# Nanobody substitutions against a MOSC domain-containing protein

The target is a MOSC domain-containing protein from Dermatophilaceae.

Target sequence: MSEQAQGPVVVTVAIYPTKGEAGQTLDAADIEAQGLAGDRRKKRPVHLVGAGETPETTRANLFLDLTDDQLGALLEHTVRVGDAALFISERPTGCPGVYAVVAESGRVAVGDHLTILPGSPA

Starting nanobody, numbered sequentially rather than by an antibody scheme: QLQLVESGGGLVQAGGSMRLSCAASGTISNYPMGWHRQAPGKQRELVAKIVISLTIYDDSVKGRFTISRDNTKNTVYLQMNSLKVEDTAVYYCAAAEPSVKTLRYWGQGTQVTVSS

A model of the two together, with the target as the first chain:
Amino acid sequence: MSEQAQGPVVVTVAIYPTKGEAGQTLDAADIEAQGLAGDRRKKRPVHLVGAGETPETTRANLFLDLTDDQLGALLEHTVRVGDAALFISERPTGCPGVYAVVAESGRVAVGDHLTILPGSPA
Amino acid sequence: QLQLVESGGGLVQAGGSMRLSCAASGTISNYPMGWHRQAPGKQRELVAKIVISLTIYDDSVKGRFTISRDNTKNTVYLQMNSLKVEDTAVYYCAAAEPSVKTLRYWGQGTQVTVSS
Repeated sequence: MSEQAQGPVVVTVAIYPTKGEAGQTLDAADIEAQGLAGDRRKKRPVHLVGAGETPETTRANLFLDLTDDQLGALLEHTVRVGDAALFISERPTGCPGVYAVVAESGRVAVGDHLTILPGSPA
Repeated sequence: QLQLVESGGGLVQAGGSMRLSCAASGTISNYPMGWHRQAPGKQRELVAKIVISLTIYDDSVKGRFTISRDNTKNTVYLQMNSLKVEDTAVYYCAAAEPSVKTLRYWGQGTQVTVSS
């Protein structure tokens, strides 16, 4: 596949309304400035992880069909997912994936593809 | 220390096509890769970028240029179609180190000259 028409896909969307309790998987969620609607508020509003993770192994919000290394290549880039735009800001300490801040609010759904927005390095 | 070597440049008539190649000395699958160009008297500008499977193009080349990569060959390509005289430039391959925000690796460049 030398032509790259579609990006990685959102496989799972999850929120964790109550600390210490099982999370909820959703077909879609609104992403607001402070994170996903219904999720507990956190300093890092969105957590993205790659293949091999579940809401039970890592309490992340967006699960993508990427390896963890590929997800790391998105650091310092802004991606569009559904109607939202997320700036990929840093790696967590002690768990997989990346954290993002919300650049534009919007709805995300399982099956949405990521695209990359201009103004990123390289 | 990733090394990048461009090839495939040369002289082409306007309206023609050309493919540039960028061979890397190591695995590139996790590097953001890009093509930049510098025309005489102008600053170097981003032409196309690929991150994983995601691509961005400068507006002046959209629909005419395609960036791609072959991770098994550690090679990035720029297919340039419908070339114009204003595409004349030295084209540089670049890779961004994912773990170091300001570290970039550059090739030495390949000249593309589009004649009318």

None of these binders has been made or assayed; all structures and binding effects are computed predictions.

## P32V+I52F

Modeling suggests that with P32V+I52F the binder keeps about the same affinity. In CDR1, Pro32 rests against target His77, whereas valine meets Ala73. In CDR2, Phe52 retains isoleucine's contacts with target Leu66, Gln70 and Leu74 and adds Pro8. Elsewhere, binder Ser99 gains hydrogen bonds while Val51 and Ile56 lose some packing, so gains and losses may cancel. The starting design remains the baseline.

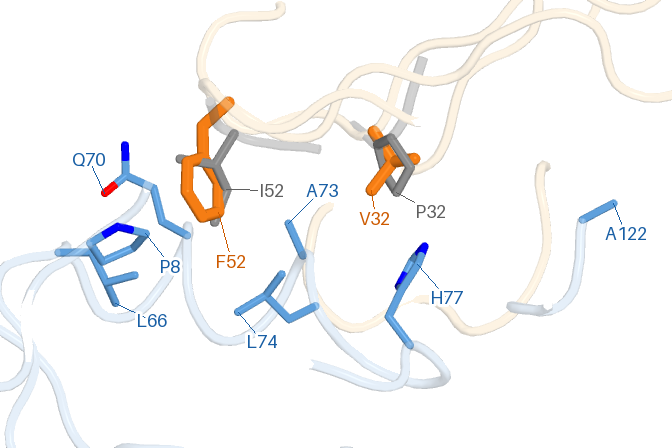
P32V+I52F near target Pro8, Leu66, Ala73 and His77, with old side chains gray, new ones orange and target residues blue. Dashes in these pictures mark polar contacts in a single prediction; the description keeps to bonds found in a majority of the models.

## S99W

S99W makes for a better predicted binder. Ser99, in CDR3, has no steady partner in the baseline. Tryptophan packs against target Asp68, Gly72, Arg91 and Val98 and hydrogen-bonds to Asp69. Its broad indole ring probably helps by spanning the surface between the target's helix and Arg91. S99W joins the baseline.

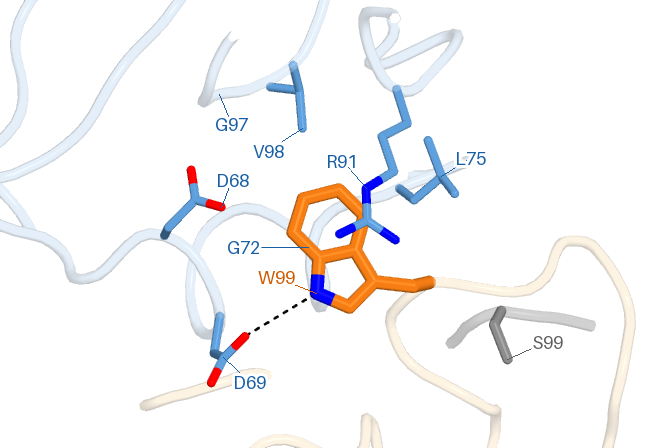
S99W among target Asp68, Asp69, Gly72, Arg91 and Val98.

## L54Y+A96I

L54Y+A96I is predicted to leave the binder far less able to bind. Leu54, in CDR2, lies against target Pro8, Thr115 and Ile116, while Ala96, in CDR3, makes no lasting contact. The mutant cannot be placed reliably on the target. Tyrosine may be too bulky for leucine's site, but either substitution could be responsible.

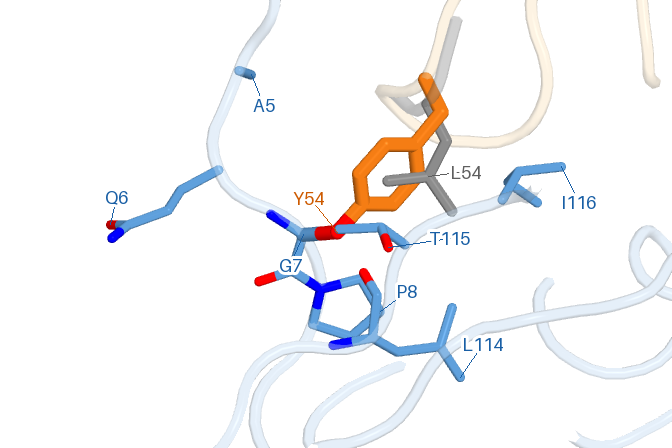
L54Y beside target Pro8, Thr115 and Ile116.

## P98H

With P98H, the target is expected to find the binder a much looser partner. Binder Pro98 only grazes target Gly72 and Ala73, yet the histidine mutant yields no dependable complex. Proline's restricted backbone may hold CDR3 in a shape that presents Trp99, or histidine may not fit so close to the helix.

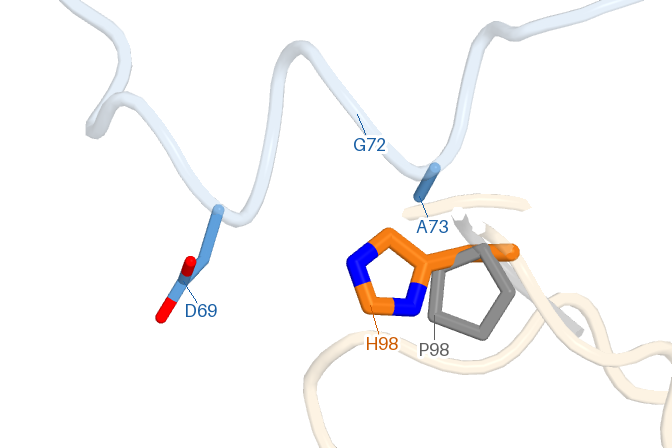
P98H next to target Asp69, Gly72 and Ala73.

## N30Y

For N30Y, we'd expect weaker binding than the baseline's. Asn30, in CDR1, touches target Asp69, and tyrosine extends that contact to Gln70. However, binder Trp99 loses its hydrogen bond to Asp69, and binder Lys49 its bond to the target's Ser120 backbone. The extra packing apparently fails to repay those losses.

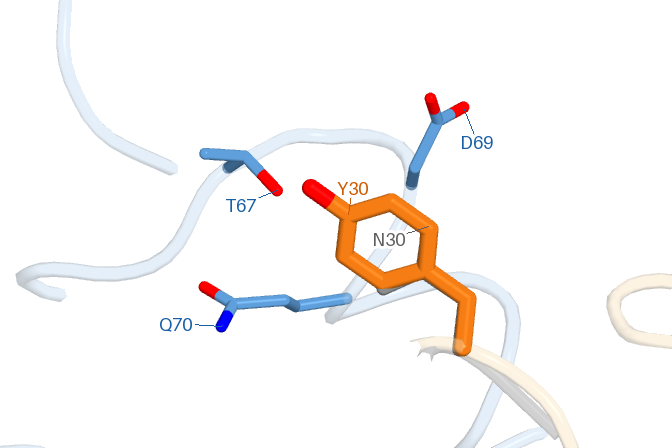
N30Y alongside target Thr67, Asp69 and Gln70.

## A96F

A96F seems to hurt predicted binding. Neither alanine nor phenylalanine at this CDR3 position steadily touches the target, so the effect is probably indirect. Binder Lys49 loses its bond to the target's Ser120 backbone and binder Leu54 leaves target Thr115, perhaps because accommodating the ring shifts the nanobody's loops.

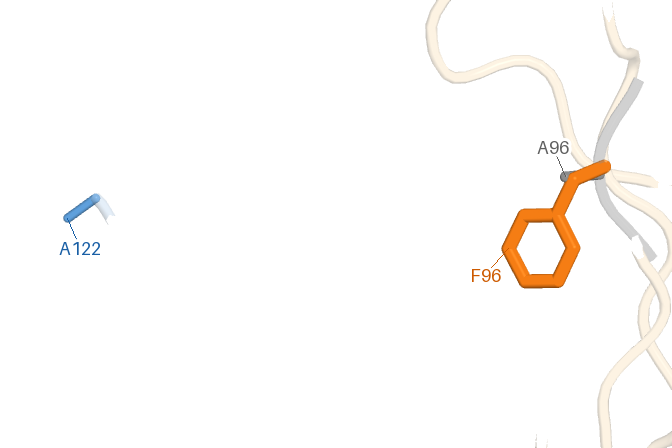
A96F shown with target Ala122.

## W99H

Modeling suggests that the binder loses affinity with W99H. Histidine hydrogen-bonds to target Arg91 but gives up tryptophan's packing and its bond to Asp69. Although binder Val51 picks up target Leu74, the smaller, more polar ring seems unable to cover the surface that the indole does.

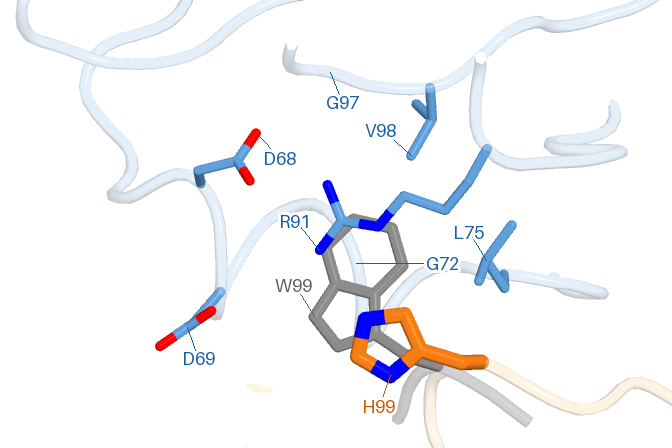
W99H facing target Asp68, Asp69, Gly72 and Arg91.

## K49Y

K49Y makes for a worse binder in the predictions. Lys49, in CDR2, contacts target His77 and Ala122 and hydrogen-bonds to the backbone of Ser120 and Pro121. Tyrosine keeps only His77. Nearby, binder Val51 gains target Leu74, while binder Ile52 loses target Leu66. A flexible chain ending in an amine likely suits the carbonyls of the target's C-terminal tail better than a rigid ring.

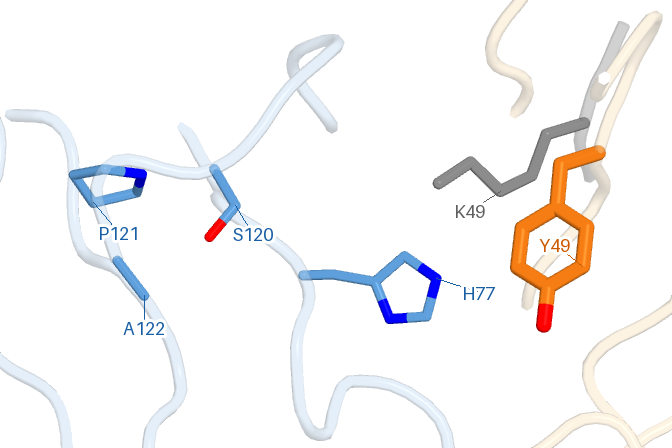
K49Y near target His77, Ser120, Pro121 and Ala122.

## S53I

S53I is predicted to leave the binder about as able to bind as before. Ser53, in CDR2, brushes target Gln6, Gly7 and Pro8. Isoleucine settles against Gly7, while binder Lys49 loses its bond to the target's Ser120 backbone. Hydrophobic bulk at this edge appears to offer little, and the substitution is not kept.

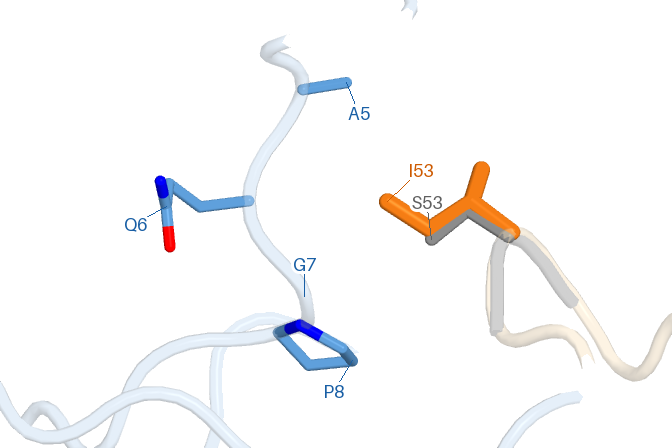
S53I beside target Gln6, Gly7 and Pro8.

## K49Y+K101T

If K49Y+K101T is introduced, the binder is expected to become a far looser partner. The substitutions remove both the Lys49 amine that bonds to the target's tail and the CDR3 lysine that leans on target Glu76. No trustworthy binding geometry emerges. K49Y alone does less harm, which suggests that K101T adds to the damage, though it is not tested separately.

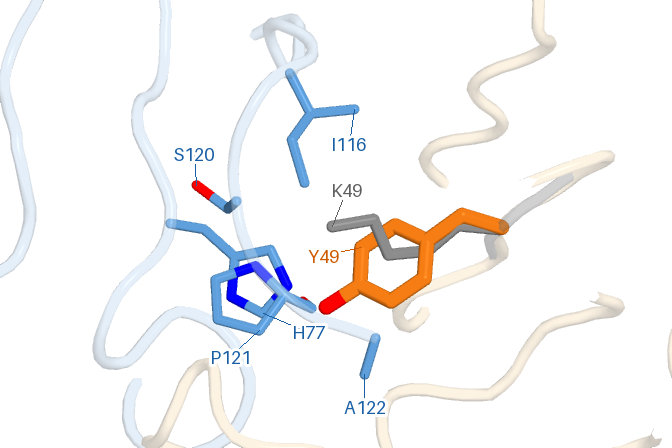
K49Y laid onto the earlier design's pose, near target His77, Ile116 and Ser120.

## I56A

For I56A, we'd expect stronger binding than the baseline's. In CDR2, alanine touches the same target residues as isoleucine: Ile116, Leu117 and Pro118. Around it, framework Leu46 reaches target Gly119, and binder Lys49 gains packing against Ile116 while trading its backbone bonds at Ser120 and Pro121 for a bond at Leu117. Binder Leu54 loses target Thr115. The smaller side chain plausibly lets the tail settle closer to the nanobody. The baseline becomes I56A+S99W.

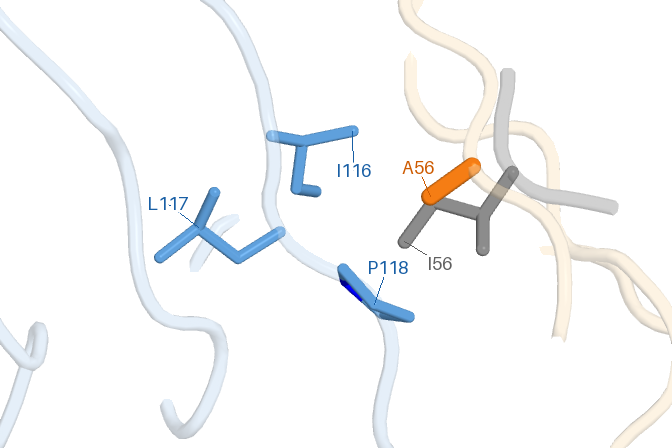
I56A against target Ile116, Leu117 and Pro118.

## W99S

The W99S reversion seems to weaken modeled binding. Binder Trp99 now has a backbone-to-backbone hydrogen bond with target Gly72, besides its packing and its bond to Asp69. Serine replaces all of this with a hydrogen bond to target Arg91, so the large ring appears to matter with binder Ala56 present too.

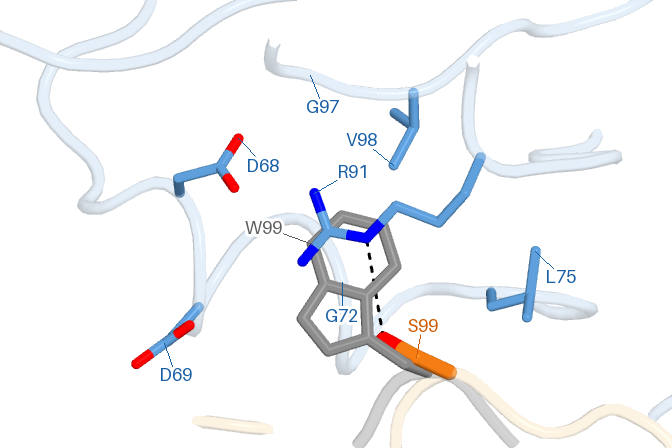
W99S among target Asp69, Gly72, Arg91 and Val98.

## L54Y+T55M

Modeling suggests a large loss of affinity with L54Y+T55M. In the baseline, binder Leu54 sits against target Pro8 and Ile116, and binder Thr55 hydrogen-bonds to target Gln4 through both backbone and side chain. Methionine lacks that hydroxyl. The mutant's placement is too uncertain to read contacts from. Both mutants containing L54Y fare badly, which casts suspicion on tyrosine without isolating it.

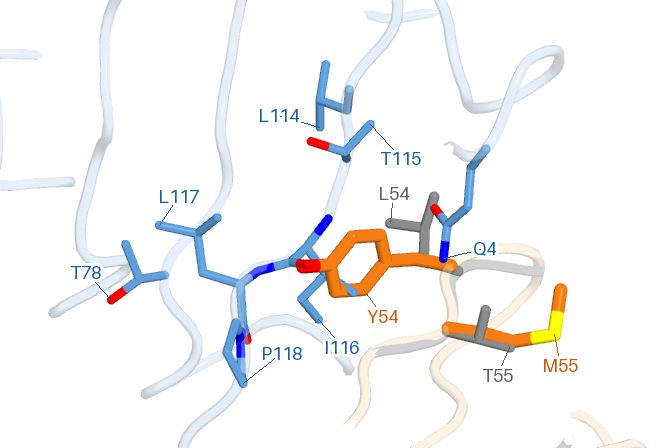
L54Y+T55M laid onto the earlier design's pose, near target Gln4, Thr115 and Ile116.

## N30Q+W99N

N30Q+W99N makes for a worse predicted binder. Binder residue 30 only skims the target helix with either amide. Asn99 bonds to target Arg91 but forfeits tryptophan's packing and its bonds to Asp69 and Gly72, and binder Lys101 slips off target Leu75. The other mutants at position 99 make W99N the likelier cause, although N30Q may contribute.

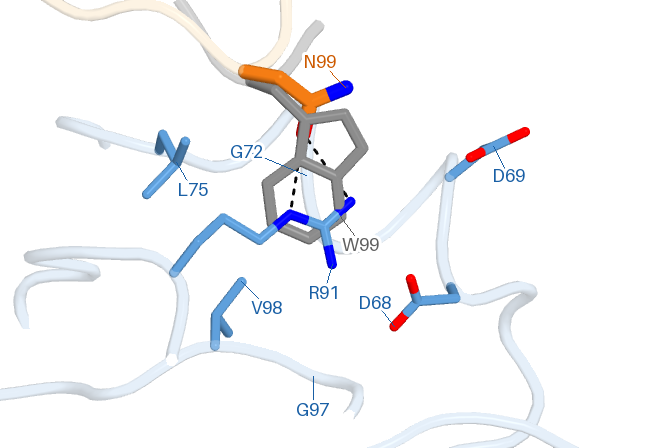
W99N facing target Asp69, Gly72, Leu75 and Arg91.

## W99Q

W99Q is predicted to leave the binder less able to bind. Glutamine is long enough to touch target Gly72 and hydrogen-bond to both Arg91 and the Asp69 backbone. Even so, the packing against Asp68, Arg91 and Val98 goes, as does binder Lys101's contact with target Leu75. Polar bonds seem a poor replacement for the indole's broad face.

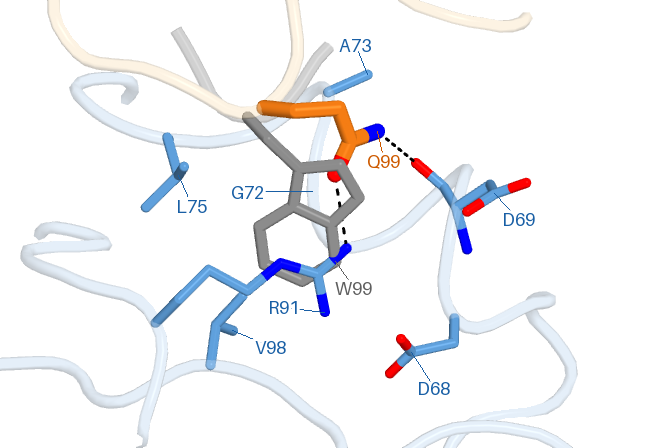
W99Q near target Asp68, Asp69, Gly72 and Arg91.

## A56V

With A56V, the target is expected to find the binder a much looser partner. Valine keeps target Ile116 and Pro118 but loses Leu117. The contacts that arrived with I56A also disappear: binder Leu46 leaves target Gly119, and binder Lys49 releases target Ile116 and the Leu117 backbone. Binder Pro32 gains target His77. Valine is beta-branched like isoleucine and may similarly hold the tail away.

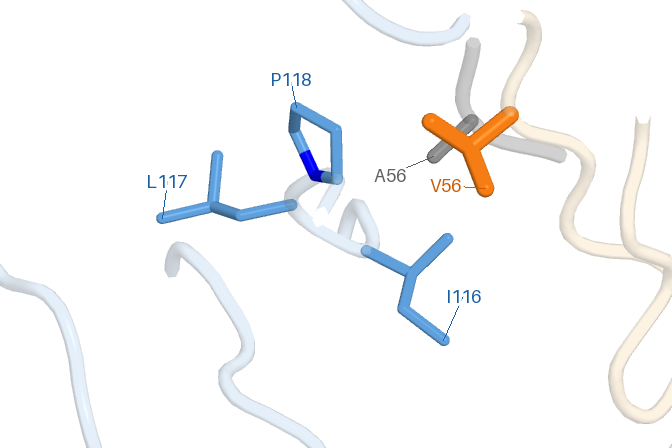
A56V beside target Ile116, Leu117 and Pro118.

## K101R+T102G

For K101R+T102G, we'd expect far stronger binding than the baseline's. In CDR3, Lys101 lies against target Leu75 and Glu76. Arginine drops Leu75 but adds a salt bridge to Glu76 and a hydrogen bond to the target's Ser89 backbone. Gly102 preserves threonine's backbone bond to Glu76, and binder Trp99 gains packing against target Asp69.

Arginine's guanidinium can donate hydrogen bonds in several directions, which may let it link the two target strands, while glycine may ease the loop into place. Neither substitution can be credited alone, and both join the baseline.

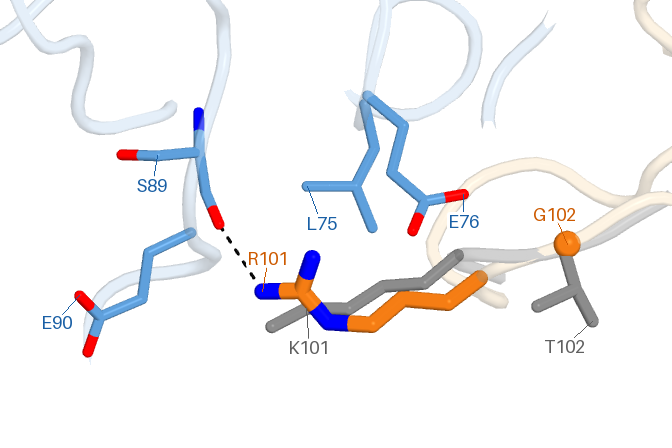
K101R+T102G with target Leu75, Glu76, Ser89 and Glu90.

## V51W

V51W seems to hurt predicted binding severely. Val51, in CDR2, nestles among target Ala73, His77 and Ile116. Tryptophan keeps Ile116 but otherwise turns to Pro8, Leu66, Gln70, Leu74 and Leu114. Binder Ile52 loses Leu66 and Leu74, and binder Leu54 loses Pro8. Despite added contacts along the target's tail, the ring appears to displace neighbors that already fit well.

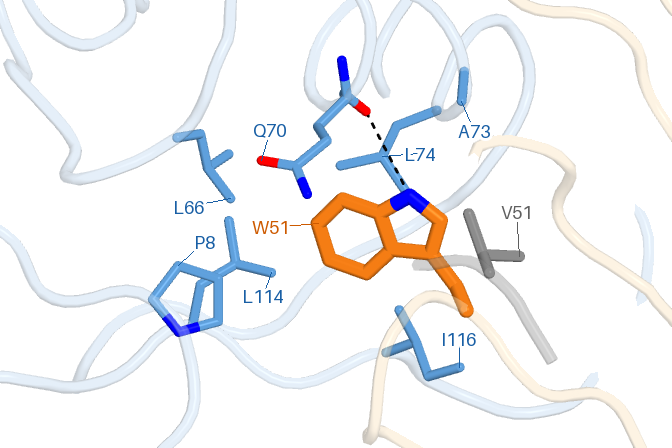
V51W among target Pro8, Leu66, Leu74 and Ile116.

## A56D

Modeling suggests that affinity falls sharply with A56D. Binder Ala56 touches target Ile116 and Pro118, whereas aspartate keeps only Pro118. Binder Leu46 and Lys49 lose packing with target Gly119 and Pro118, respectively, though binder Leu54 regains target Thr115. A carboxylate is probably costly against this nonpolar stretch, and its size may also crowd the tail.

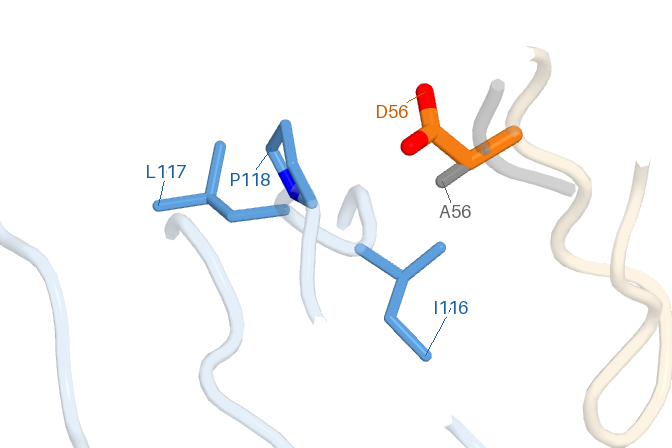
A56D next to target Ile116, Leu117 and Pro118.

## I56A+S99W+K101R+T102G

The best design overall carries I56A+S99W+K101R+T102G. It is predicted to bind far better than the start, and its interface is modeled with confidence.

Final sequence: QLQLVESGGGLVQAGGSMRLSCAASGTISNYPMGWHRQAPGKQRELVAKIVISLTAYDDSVKGRFTISRDNTKNTVYLQMNSLKVEDTAVYYCAAAEPWVRGLRYWGQGTQVTVSS

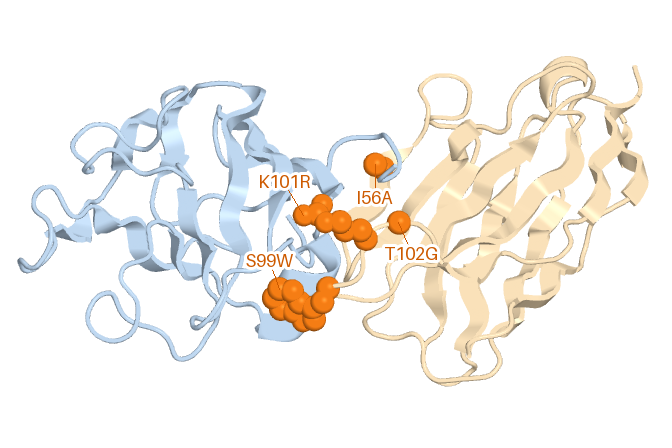
The final complex, with the target pale blue, the binder pale orange and the side chains changed by I56A+S99W+K101R+T102G as orange spheres.

## What the predictions favor

In CDR3, the predictions favor tryptophan at 99, covering the target surface from Asp68 and Gly72 to Arg91 and Val98. Smaller polar residues fall short there even when they hydrogen-bond. Arg101 and Gly102 are favored as a pair at target Glu76, and Pro98 is preferred to histidine.

In CDR2, the aliphatic side chains of Val51, Ile52 and Leu54 share the largely hydrophobic patch around target Pro8, Leu66, Leu74 and Ile116. The target's tail is best served by a small, nonpolar alanine at binder position 56 and a flexible hydrogen-bond donor, lysine, at 49, with support from framework Leu46.

The predictions argue against branching or negative charge at binder position 56, and against the aromatic substitutions at 30, 49, 51 and 96. Tyrosine at 54 is suspect, though seen only in combination. Added bulk looks useful where it covers unoccupied target surface and costly where it disturbs contacts that neighboring residues already make.